Target: PTS sugar transporter subunit IIB, from Bacillota.

Target sequence: MKIVLICYAGMSTSLLVNKMKKVAEERNLVLDIDAYAASEIHDVLDSVDVVLLGPQARYALNEVKKITDPKGIPAAVIDSVVYGLMNAKAVLDMALELIQNK

Starting antibody Fv, its heavy (HC) and light (LC) chains each numbered sequentially: VH: QVQLVQSGAEVKKPGASVKVSCKASGYTFNIDAIHWVRQAPGQGLEWMGRIFVVIDTTKYAPRLQDRVTMTRDTSTSTVYMELSSLRSEDTAVYYCARKELKTRTFYWGQGTTVTVSS VL: DVVMTQSPLSLPVTLGQPASISCKSSQSVRYSSTISYLHWFQQRPGQSPRRLIYKASNRASGVPDRFSGSGSGTDFTLKISRVEAEDVGVYYCMQTRHDPYTFGQGTRLEIK

Predicted complex (target, then binder):
């Protein structure tokens, strides 16, 4: 199962991704979690189960959906408060719920 | 391969509650939601709700939300559906079902017959 | 709630002949231009429902190729090219696009 985060250029996402991986490990989940810049989306969206955009990357949502909607991949923007607090549990829960509900 | 094994048949009186178990085996009890569907004798299928086991969130059908509770026990790979304030029209076969992420459709348990008689 | 309407509700068929079941939804169950979250189940007498077709047109594993599904959006069809005795049962469509999930009323297939 693969979760992709799309972030604004110049933003560090490795801390959020690492925190999400720790939450996944605590839950005994085998998840592939990676972050990419919006400019990389065409190269990374094969075999992806969900795409989350950082709030600063909201501008890319329509372009992401042009790729994800035909493939049945859910895509959504992370709430700015959740993202700003680095609330990895809430971000991971959002990802898992999107995978399940779509 | 995942199997869903449900608890045995139950007979209840009106006003009582019933708690049906659904144990997953054969693979990880993890990312898939477990749904509950019932079928009254000679009738069609009615979706009751779901529990997303990993994050312990639930969604219930509006008609039943005041009487249904779904819970999980991750240590035993088991979910439970409890229906309270039973009525004779709650007599049905109760199914648990795993929604497979790739197909978005159900793998069904064997069913549990609940009979509510006065 | 999305209402799923099946027709016919009773379908007597001669062995070896084709059968066709319609399922119509009151709202679109399309996820994307190419994907609809409409599924078919077969329930043989005394058994749990069994997966038949998922996402409108994909056969589930172990389902014979005489079963096929088609349609998108609101109008869907299940076809059996040549009915066999083991096909007796009730067929349901289900949508999983909108909460609550809803089923068609069922189509009882019987051999004449």
């Amino acid at each position: 199962m693969k979760i992709v985060l799309i972030c604004y250029a110049g933003m560090s996402t490795s801390l959020l991704v690492n925190k999400m991986k720790k939450v996944a490990e605590e839950r005994n989940l085998v998840l592939d979690i990676d972050a990419y810049a919006a400019s990389e989306i065409h190269d990374v969206l094969d075999s992806v189960d969900v795409v989350l955009l950082g709030p600063q990357a909201r501008y890319a949502l329509n372009e992401v959906k042009k790729i994800t909607d035909p493939k049945g991949i859910p895509a959504a923007v992370i709430d700015s408060v959740v993202y700003g607090l680095m609330n990895a549990k809430a971000v991971l829960d959002m990802a898992l719920e999107l995978i399940q509900n779509k | 391969q995942v199997q869903l094994v449900q608890s045995g048949a139950e007979v209840k009186k009106p006003g009582a509650s019933v708690k049906v178990s659904c144990k997953a085996s054969g693979y990880t009890f993890n990312i898939d939601a477990i749904h509950w569907v019932r079928q009254a004798p000679g009738q069609g299928l009615e979706w009751m709700g779901r529990i997303f086991v990993v994050i312990d969130t639930t969604k219930y059908a509006p008609r039943l939300q005041d009487r249904v509770t779904m819970t999980r026990d991750t240590s035993t790979s088991t979910v439970y559906m409890e229906l309270s304030s039973l009525r004779s029209e709650d007599t049905a076969v109760y199914y648990c079902a795993r929604k497979e992420l790739k197909t978005r459709t159900f793998y069904w348990g064997q069913g549990t017959t609940v009979t509510v008689s006065s | 709630d999305v209402v799923m309407t099946q027709s016919p509700l009773s379908l007597p068929v001669t062995l070896g002949q084709p059968a066709s079941i319609s399922c119509k939804s009151s709202q679109s169950v399309r996820y994307s231009s190419t994907i609809s979250y409409l599924h078919w189940f077969q329930q043989r007498p005394g058994q749990s429902p069994r997966r038949l077709i998922y996402k409108a047109s994909n056969r589930a594993s172990g389902v014979p190729d005489r079963f096929s599904g088609s349609g998108s959006g609101t109008d869907f069809t299940l076809k059996i090219s040549r009915v066999e005795a083991e096909d007796v049962g009730v067929y349901y469509c289900m949508q999983t696009r909108h909460d609550p999930y809803t089923f068609g009323q069922g189509t009882r297939l019987e051999i004449k």

All structures and binding outcomes here are computed predictions, not measurements.

What does HC Thr57Val, in CDR-H2, do to the starting design?

Prediction: The variant ranks lower, and the starting design stays. HC Thr57 only grazes target Glu97, yet with valine the model cannot place the antibody reliably. Valine has a similar size but a methyl in place of the hydroxyl, which suggests that a polar group matters beside this carboxylate.

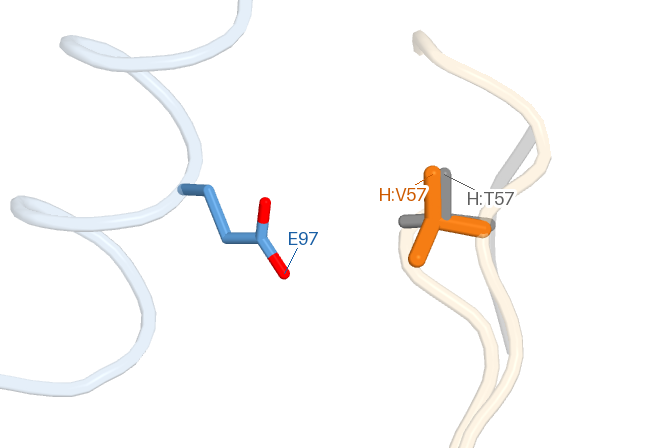
HC Thr57Val beside target Glu97, with the old side chain in gray, the new one in orange and the target in blue. Dashes in these pictures mark polar contacts in a single prediction; the discussion ignores those that don't recur across predictions.

How does the starting design fare with HC Phe52Leu + HC Leu101Tyr?

Prediction: It ranks higher, and the variant becomes the best design so far. In CDR-H2, leucine keeps phenylalanine's contacts with target Glu97 and Gln100. In CDR-H3, tyrosine still lies against target Met1 and Ile99 but trades Gln100 for Asp49. A ring with a polar tip plausibly suits this partly hydrophobic, partly acidic patch, though neither edit can be credited alone.

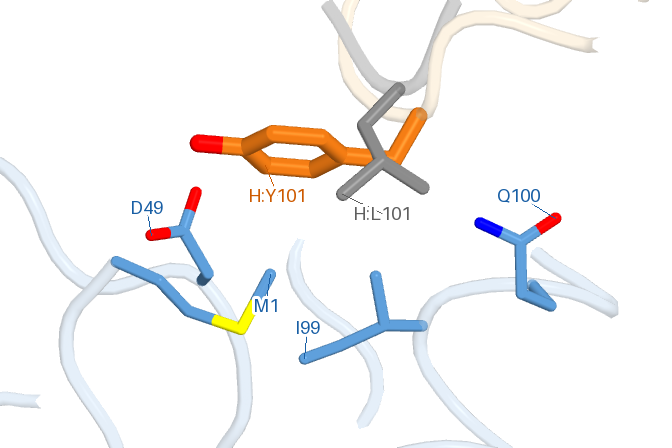
HC Leu101Tyr among target Met1, Asp49, Ile99 and Gln100.

With those edits carried forward, what follows from HC Val54Asp + LC Thr34Val?

Prediction: The pair is predicted to diminish binding and is dropped. HC Val54 rests against target Arg27 and Leu29, whereas aspartate only brushes Leu29. In CDR-L1, LC Thr34 hydrogen-bonds to the backbone of target Pro70, and valine offers only nonpolar contact there. Either the lost packing or the lost bond could be responsible.

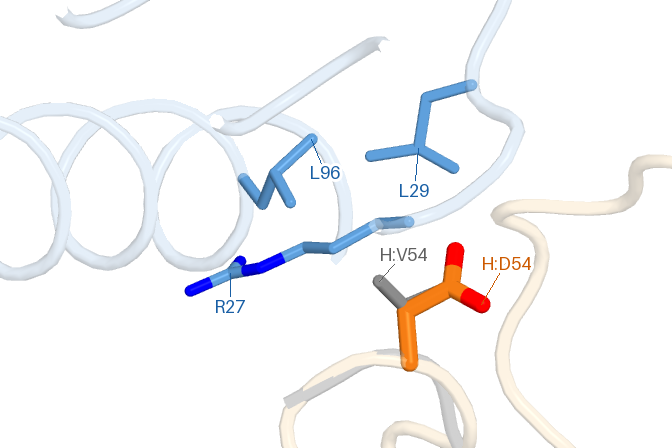
HC Val54Asp near target Arg27, Leu29 and Leu96.

What is the effect of HC Val53Pro in CDR-H2?

Prediction: The variant ranks about level with the best design so far and is not adopted. Neither residue makes a lasting contact with the target, and the loop appears to tolerate proline's more constrained backbone.

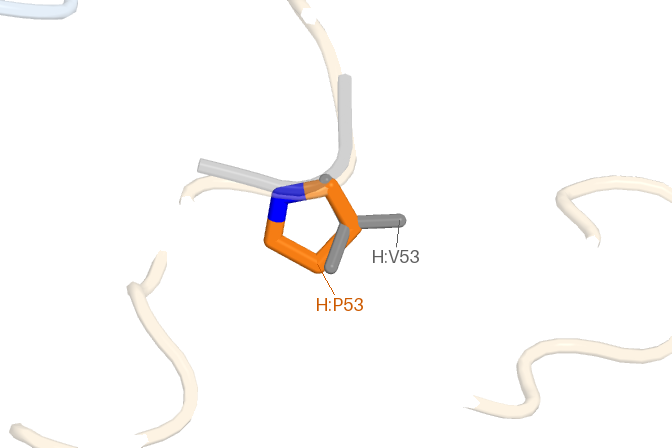
HC Val53Pro, with no target residue close enough to be drawn.

Where does HC Ile55His, further along the same loop, place the design?

Prediction: It scores far below the best design so far, so isoleucine stays. HC Ile55 lies against Asp93 and Glu97, one turn apart on a target helix. With histidine, no dependable binding arrangement emerges. Despite its acidic residues, this surface may prefer an aliphatic partner that fits against their carbon atoms.

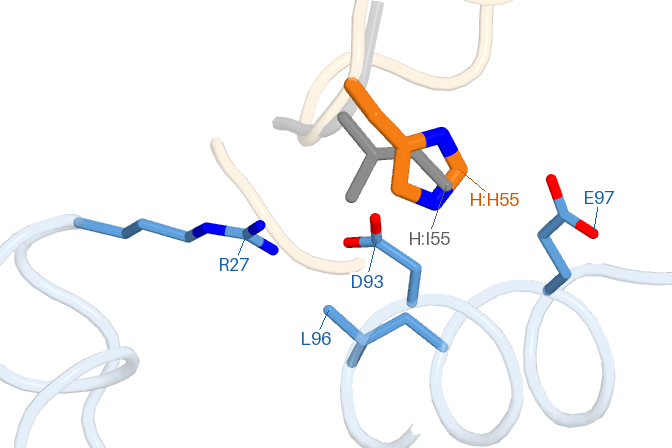
HC Ile55His with target Arg27, Asp93, Leu96 and Glu97.

What happens with HC Thr57Ser + LC Ser33Asp?

Prediction: The pair is computed to be roughly neutral and is left out. In the best design so far, HC Thr57 hydrogen-bonds to target Glu97, and serine preserves that bond. Together with the valine result, this points to the hydroxyl as the useful feature. LC position 33 has no consistent target contact as either serine or aspartate.

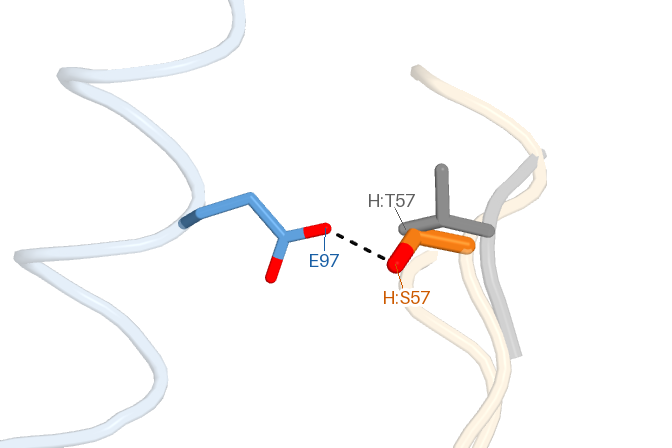
HC Thr57Ser next to target Glu97.

How does HC Ala33Ser + HC Arg104Gln compare?

Prediction: The variant scores about the same as the best design so far, which stands. In CDR-H1, HC Ala33 touches target Gln100 and hydrogen-bonds to it through its own backbone, and serine also bonds to Gln100. In CDR-H3, HC Arg104 bonds to the backbone of target Ile99, Gln100 and Lys102 and leans on Lys102. Glutamine gives up the Gln100 bond but adds contact with target Asn101, while LC Ser32 gains contact with target Asp69. These small exchanges may cancel out.

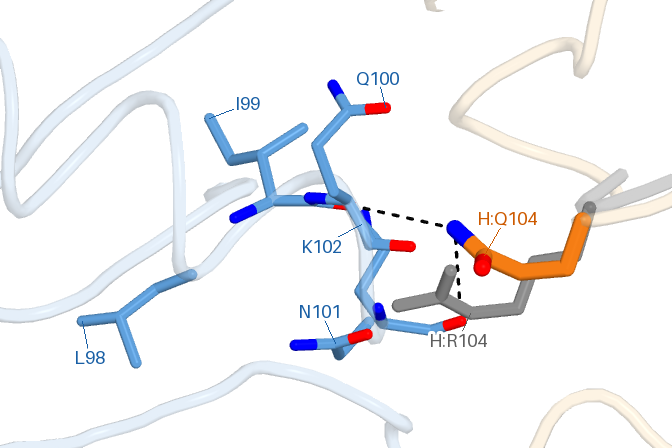
HC Arg104Gln beside the target stretch from Leu98 to Lys102.

What about HC Ala33His on its own?

Prediction: This variant is far less likely to bind, by the model, and alanine is retained. Alanine sits directly against target Gln100, while histidine leaves the complex without a trustworthy structure. Since serine is tolerated in the previous variant, the likely problem is too little room for a ring.

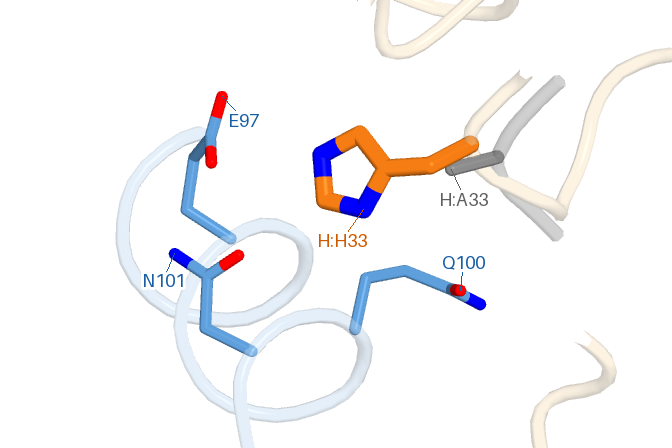
HC Ala33His with target Glu97, Gln100 and Asn101.

What comes of HC Ile55Asp + LC Tyr31Arg?

Prediction: The pair is computed to be strongly unfavorable and is discarded. Beforehand, HC Ile55 contacts target Asp93 and Glu97, and LC Tyr31 in CDR-L1 covers target Gly72. Afterward, the antibody's placement is too uncertain to read contacts from. Aspartate could be repelled by the acidic helix, but losing the tyrosine ring may also contribute.

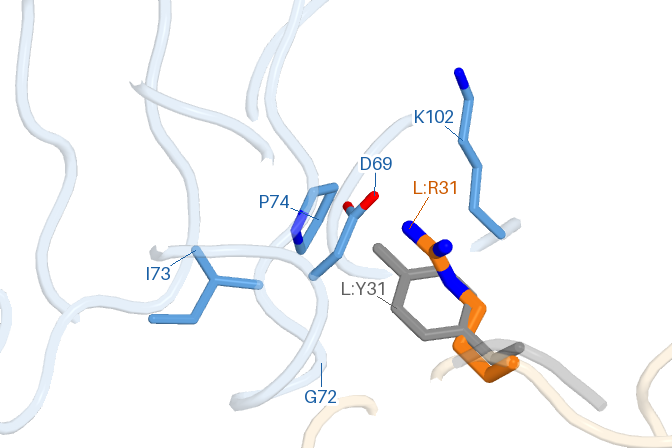
LC Tyr31Arg near target Asp69, Gly72, Ile73, Pro74 and Lys102.

How does the design respond to HC Val54Met + HC Lys59Asn?

Prediction: It ranks far lower, and neither edit is kept. HC Val54 fits against target Arg27 and Leu29, while HC Lys59 only just reaches target Asn101. The model finds no convincing placement for the variant, so the contacts cannot show which edit is at fault.

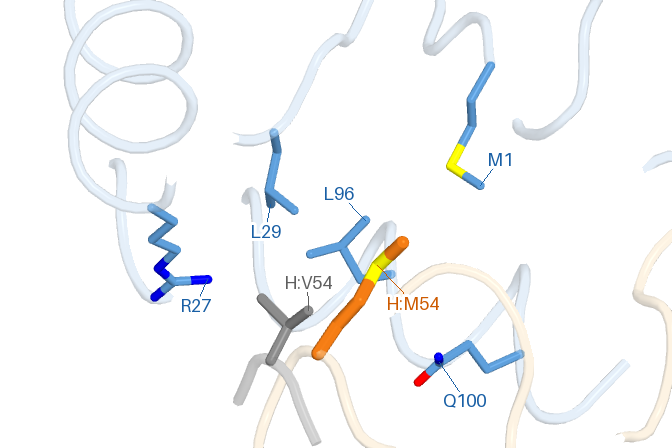
HC Val54Met among target Met1, Arg27, Leu29, Leu96 and Gln100.

What does HC Leu52His + HC Val54Tyr do?

Prediction: Modelled binding is essentially unchanged, and the best design so far stays. Histidine keeps leucine's contact with target Gln100 but loses Glu97. Tyrosine gives up valine's contact with target Leu29, remains against Arg27 and hydrogen-bonds to its backbone. Elsewhere, HC Asn30 and HC Tyr101 gain bonds to the backbone of target Arg27 and Met1, respectively. HC Ile55 reaches target Leu96, and HC Arg104 stops leaning on target Lys102. Gains seem to offset losses, and bulk at HC position 54 is evidently tolerable in this pairing.

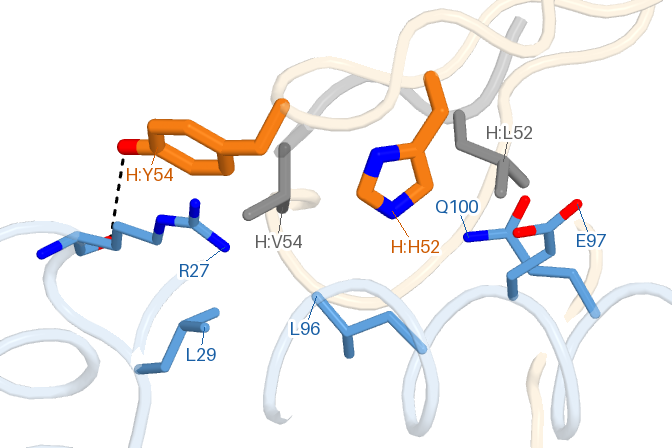
HC Leu52His + HC Val54Tyr with target Arg27, Leu29, Leu96, Glu97 and Gln100.

What is the outcome of HC Arg104Gly in CDR-H3?

Prediction: The edit is predicted to boost binding greatly, and this variant becomes the best design so far. Arginine's hydrogen bonds to the backbone of target Ile99, Gln100 and Lys102 disappear, leaving glycine in faint contact with Lys102. HC Arg50 also loses its bond to target Asn101. These losses do not explain the gain. Perhaps removing a long side chain relieves crowding or lets the loop relax, which glutamine would do less readily.

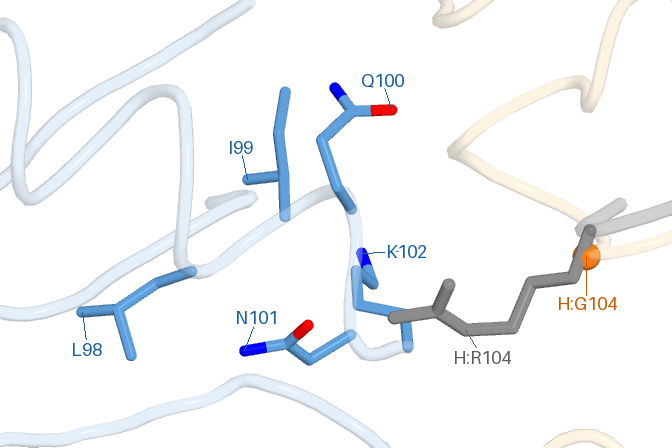
HC Arg104Gly alongside target Leu98, Ile99, Gln100, Asn101 and Lys102.

With that glycine carried forward, how does HC Ile31Phe in CDR-H1 fare?

Prediction: It scores below the best design so far and is set aside. Isoleucine nestles among target Met1, Leu29, Leu96 and Ile99. Phenylalanine keeps Met1, Leu29 and its own backbone bond to target Gln100, but exchanges Leu96 and Ile99 for target Val30 and Leu31. HC Asn30 also gains contact with target Leu29. The ring seems to shift packing away from the helix, where it may count for more.

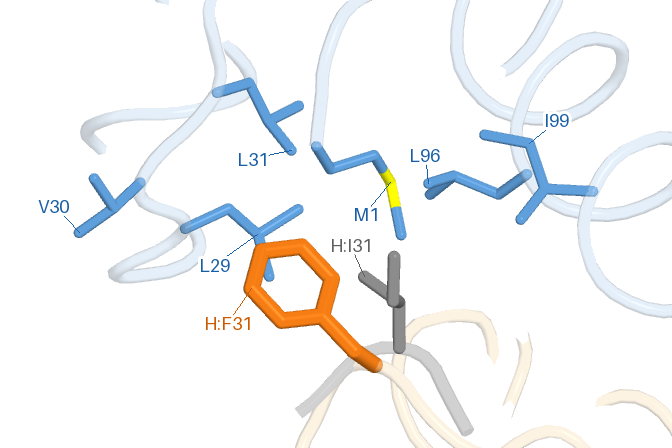
HC Ile31Phe among target Met1, Leu29, Val30, Leu31, Leu96 and Ile99.

What results from HC Ile31Val + HC Tyr101Leu?

Prediction: By the model, the variant is less likely to bind, so both edits are dropped. The shorter valine retains isoleucine's other contacts but no longer reaches target Leu29. Leucine keeps target Met1 and Ile99 and adds Lys102, but loses the contact and hydrogen bond that tyrosine now makes with target Asp49. Either loss could matter.

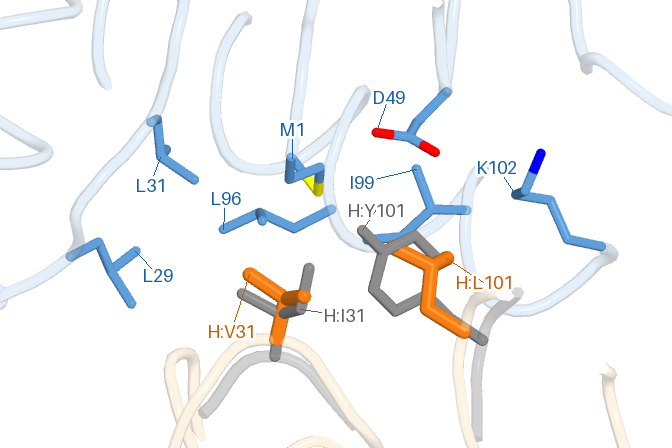
HC Ile31Val + HC Tyr101Leu with target Met1, Leu29, Asp49, Leu96, Ile99 and Lys102.

Where does LC Ser32Asn + LC Thr34Met, both in CDR-L1, rank?

Prediction: It ranks far lower than the best design so far and is not kept. Asparagine preserves serine's hydrogen bond to the backbone of target Asp69 but loses the close fit against that residue. Methionine settles onto target Pro70, which threonine now only skims. Such modest contact changes do not account for so large a drop, though the loop may have little space for longer side chains.

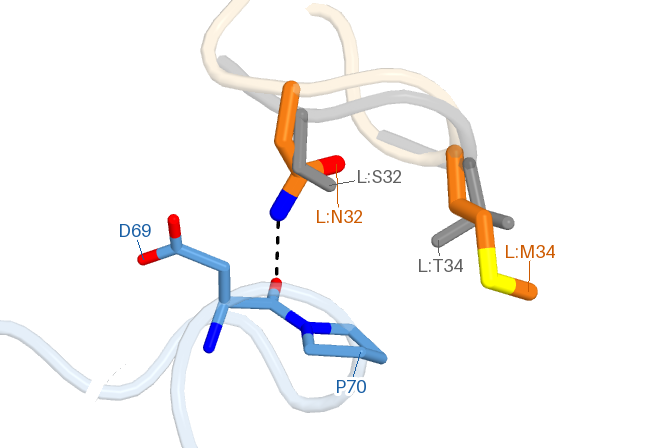
LC Ser32Asn + LC Thr34Met beside target Asp69 and Pro70.

What does the model make of HC Arg50Lys + LC Tyr37Arg?

Prediction: The pair is predicted to diminish binding sharply and is rejected. HC Arg50 in CDR-H2 forms a salt bridge with target Glu97, whereas lysine hydrogen-bonds to target Asn101 instead. In CDR-L1, arginine keeps tyrosine's contact with target Lys102 and adds a bond to the Asn101 backbone. HC Thr57 loses its bond to target Glu97, HC Leu52 leaves target Leu96, and LC Tyr31 leaves target Asp69. A loosened hold on Glu97 and a new positive charge beside Lys102 are both plausible causes.

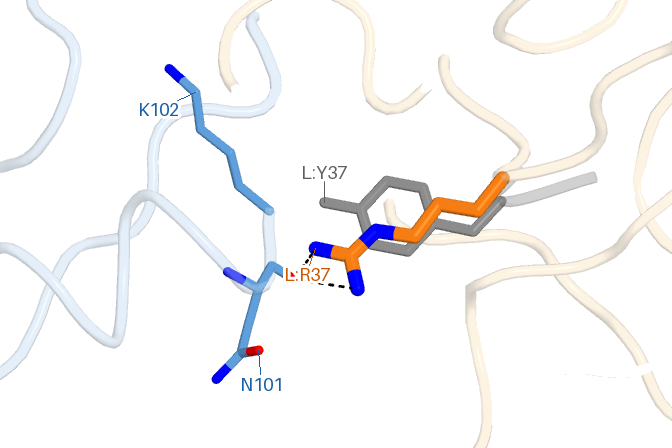
LC Tyr37Arg next to target Asn101 and Lys102.

How does HC Leu52Thr + HC Tyr101Phe turn out?

Prediction: The variant is computed to be highly unfavorable and is not adopted. HC Leu52 sits against target Leu96, Glu97 and Gln100, which the smaller threonine hardly reaches. Phenylalanine keeps tyrosine's contacts with target Met1, Asp49 and Ile99 and adds Lys102, but lacks the hydroxyl to bond with Asp49. HC Ile55 gains contact with target Leu96, while HC Arg50 loses its salt bridge to target Glu97. Looser packing and lost polar interactions may share the blame.

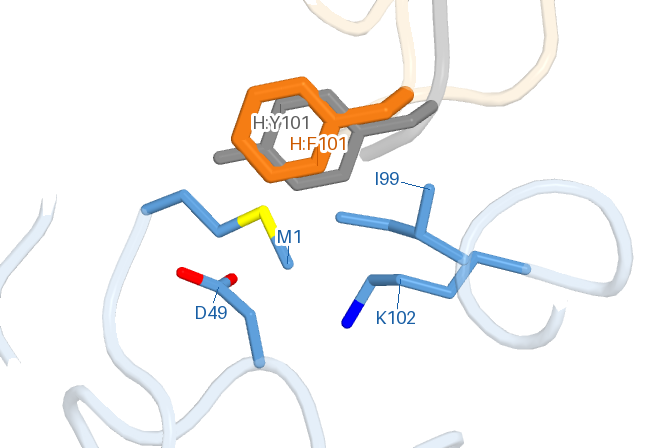
HC Tyr101Phe among target Met1, Asp49, Ile99 and Lys102.

The best design overall carries HC Phe52Leu + HC Leu101Tyr + HC Arg104Gly. It ranks far higher than the starting design, and its interface is predicted with confidence.

Final sequences: VH: QVQLVQSGAEVKKPGASVKVSCKASGYTFNIDAIHWVRQAPGQGLEWMGRILVVIDTTKYAPRLQDRVTMTRDTSTSTVYMELSSLRSEDTAVYYCARKEYKTGTFYWGQGTTVTVSS VL: DVVMTQSPLSLPVTLGQPASISCKSSQSVRYSSTISYLHWFQQRPGQSPRRLIYKASNRASGVPDRFSGSGSGTDFTLKISRVEAEDVGVYYCMQTRHDPYTFGQGTRLEIK

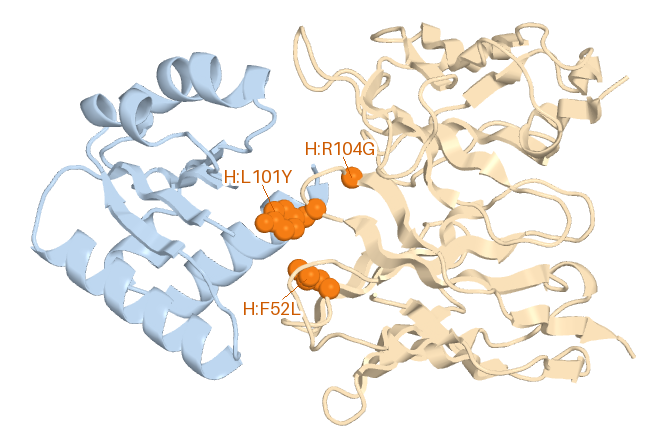
The whole final complex, with the target in pale blue, the binder in pale orange and the side chains that differ from the start as orange spheres.

The predictions favor a binder whose heavy chain grips the target's C-terminal helix and the hydrophobic patch beside it. Isoleucine at HC 31 spans target Met1, Leu29, Leu96 and Ile99, while aliphatic HC Leu52 and HC Ile55 line the helix and HC Val54 covers target Arg27 and Leu29. A small residue suits HC 33, against target Gln100, and glycine is strongly preferred to arginine at HC 104 despite the hydrogen bonds it gives up.

The target's acidic residues appear to want well-placed polar partners: arginine at HC 50 and a hydroxyl at HC 57 for Glu97, and tyrosine at HC 101 for Asp49, which also forms a salt bridge with the unedited HC Lys102. On the light chain, the favored design keeps LC Tyr31 and a compact LC Ser32 by target Asp69, and LC Tyr37 against target Lys102.

The predictions argue against histidine at HC 33 or HC 55, phenylalanine at HC 31 and valine at HC 57. Less certainly, because these edits come in pairs, they also disfavor aspartate at HC 54 or HC 55, methionine at HC 54, lysine at HC 50, shorter side chains at HC 31 or HC 52, loss of the HC 101 hydroxyl, longer side chains at LC 32 and LC 34, and arginine in place of either CDR-L1 tyrosine.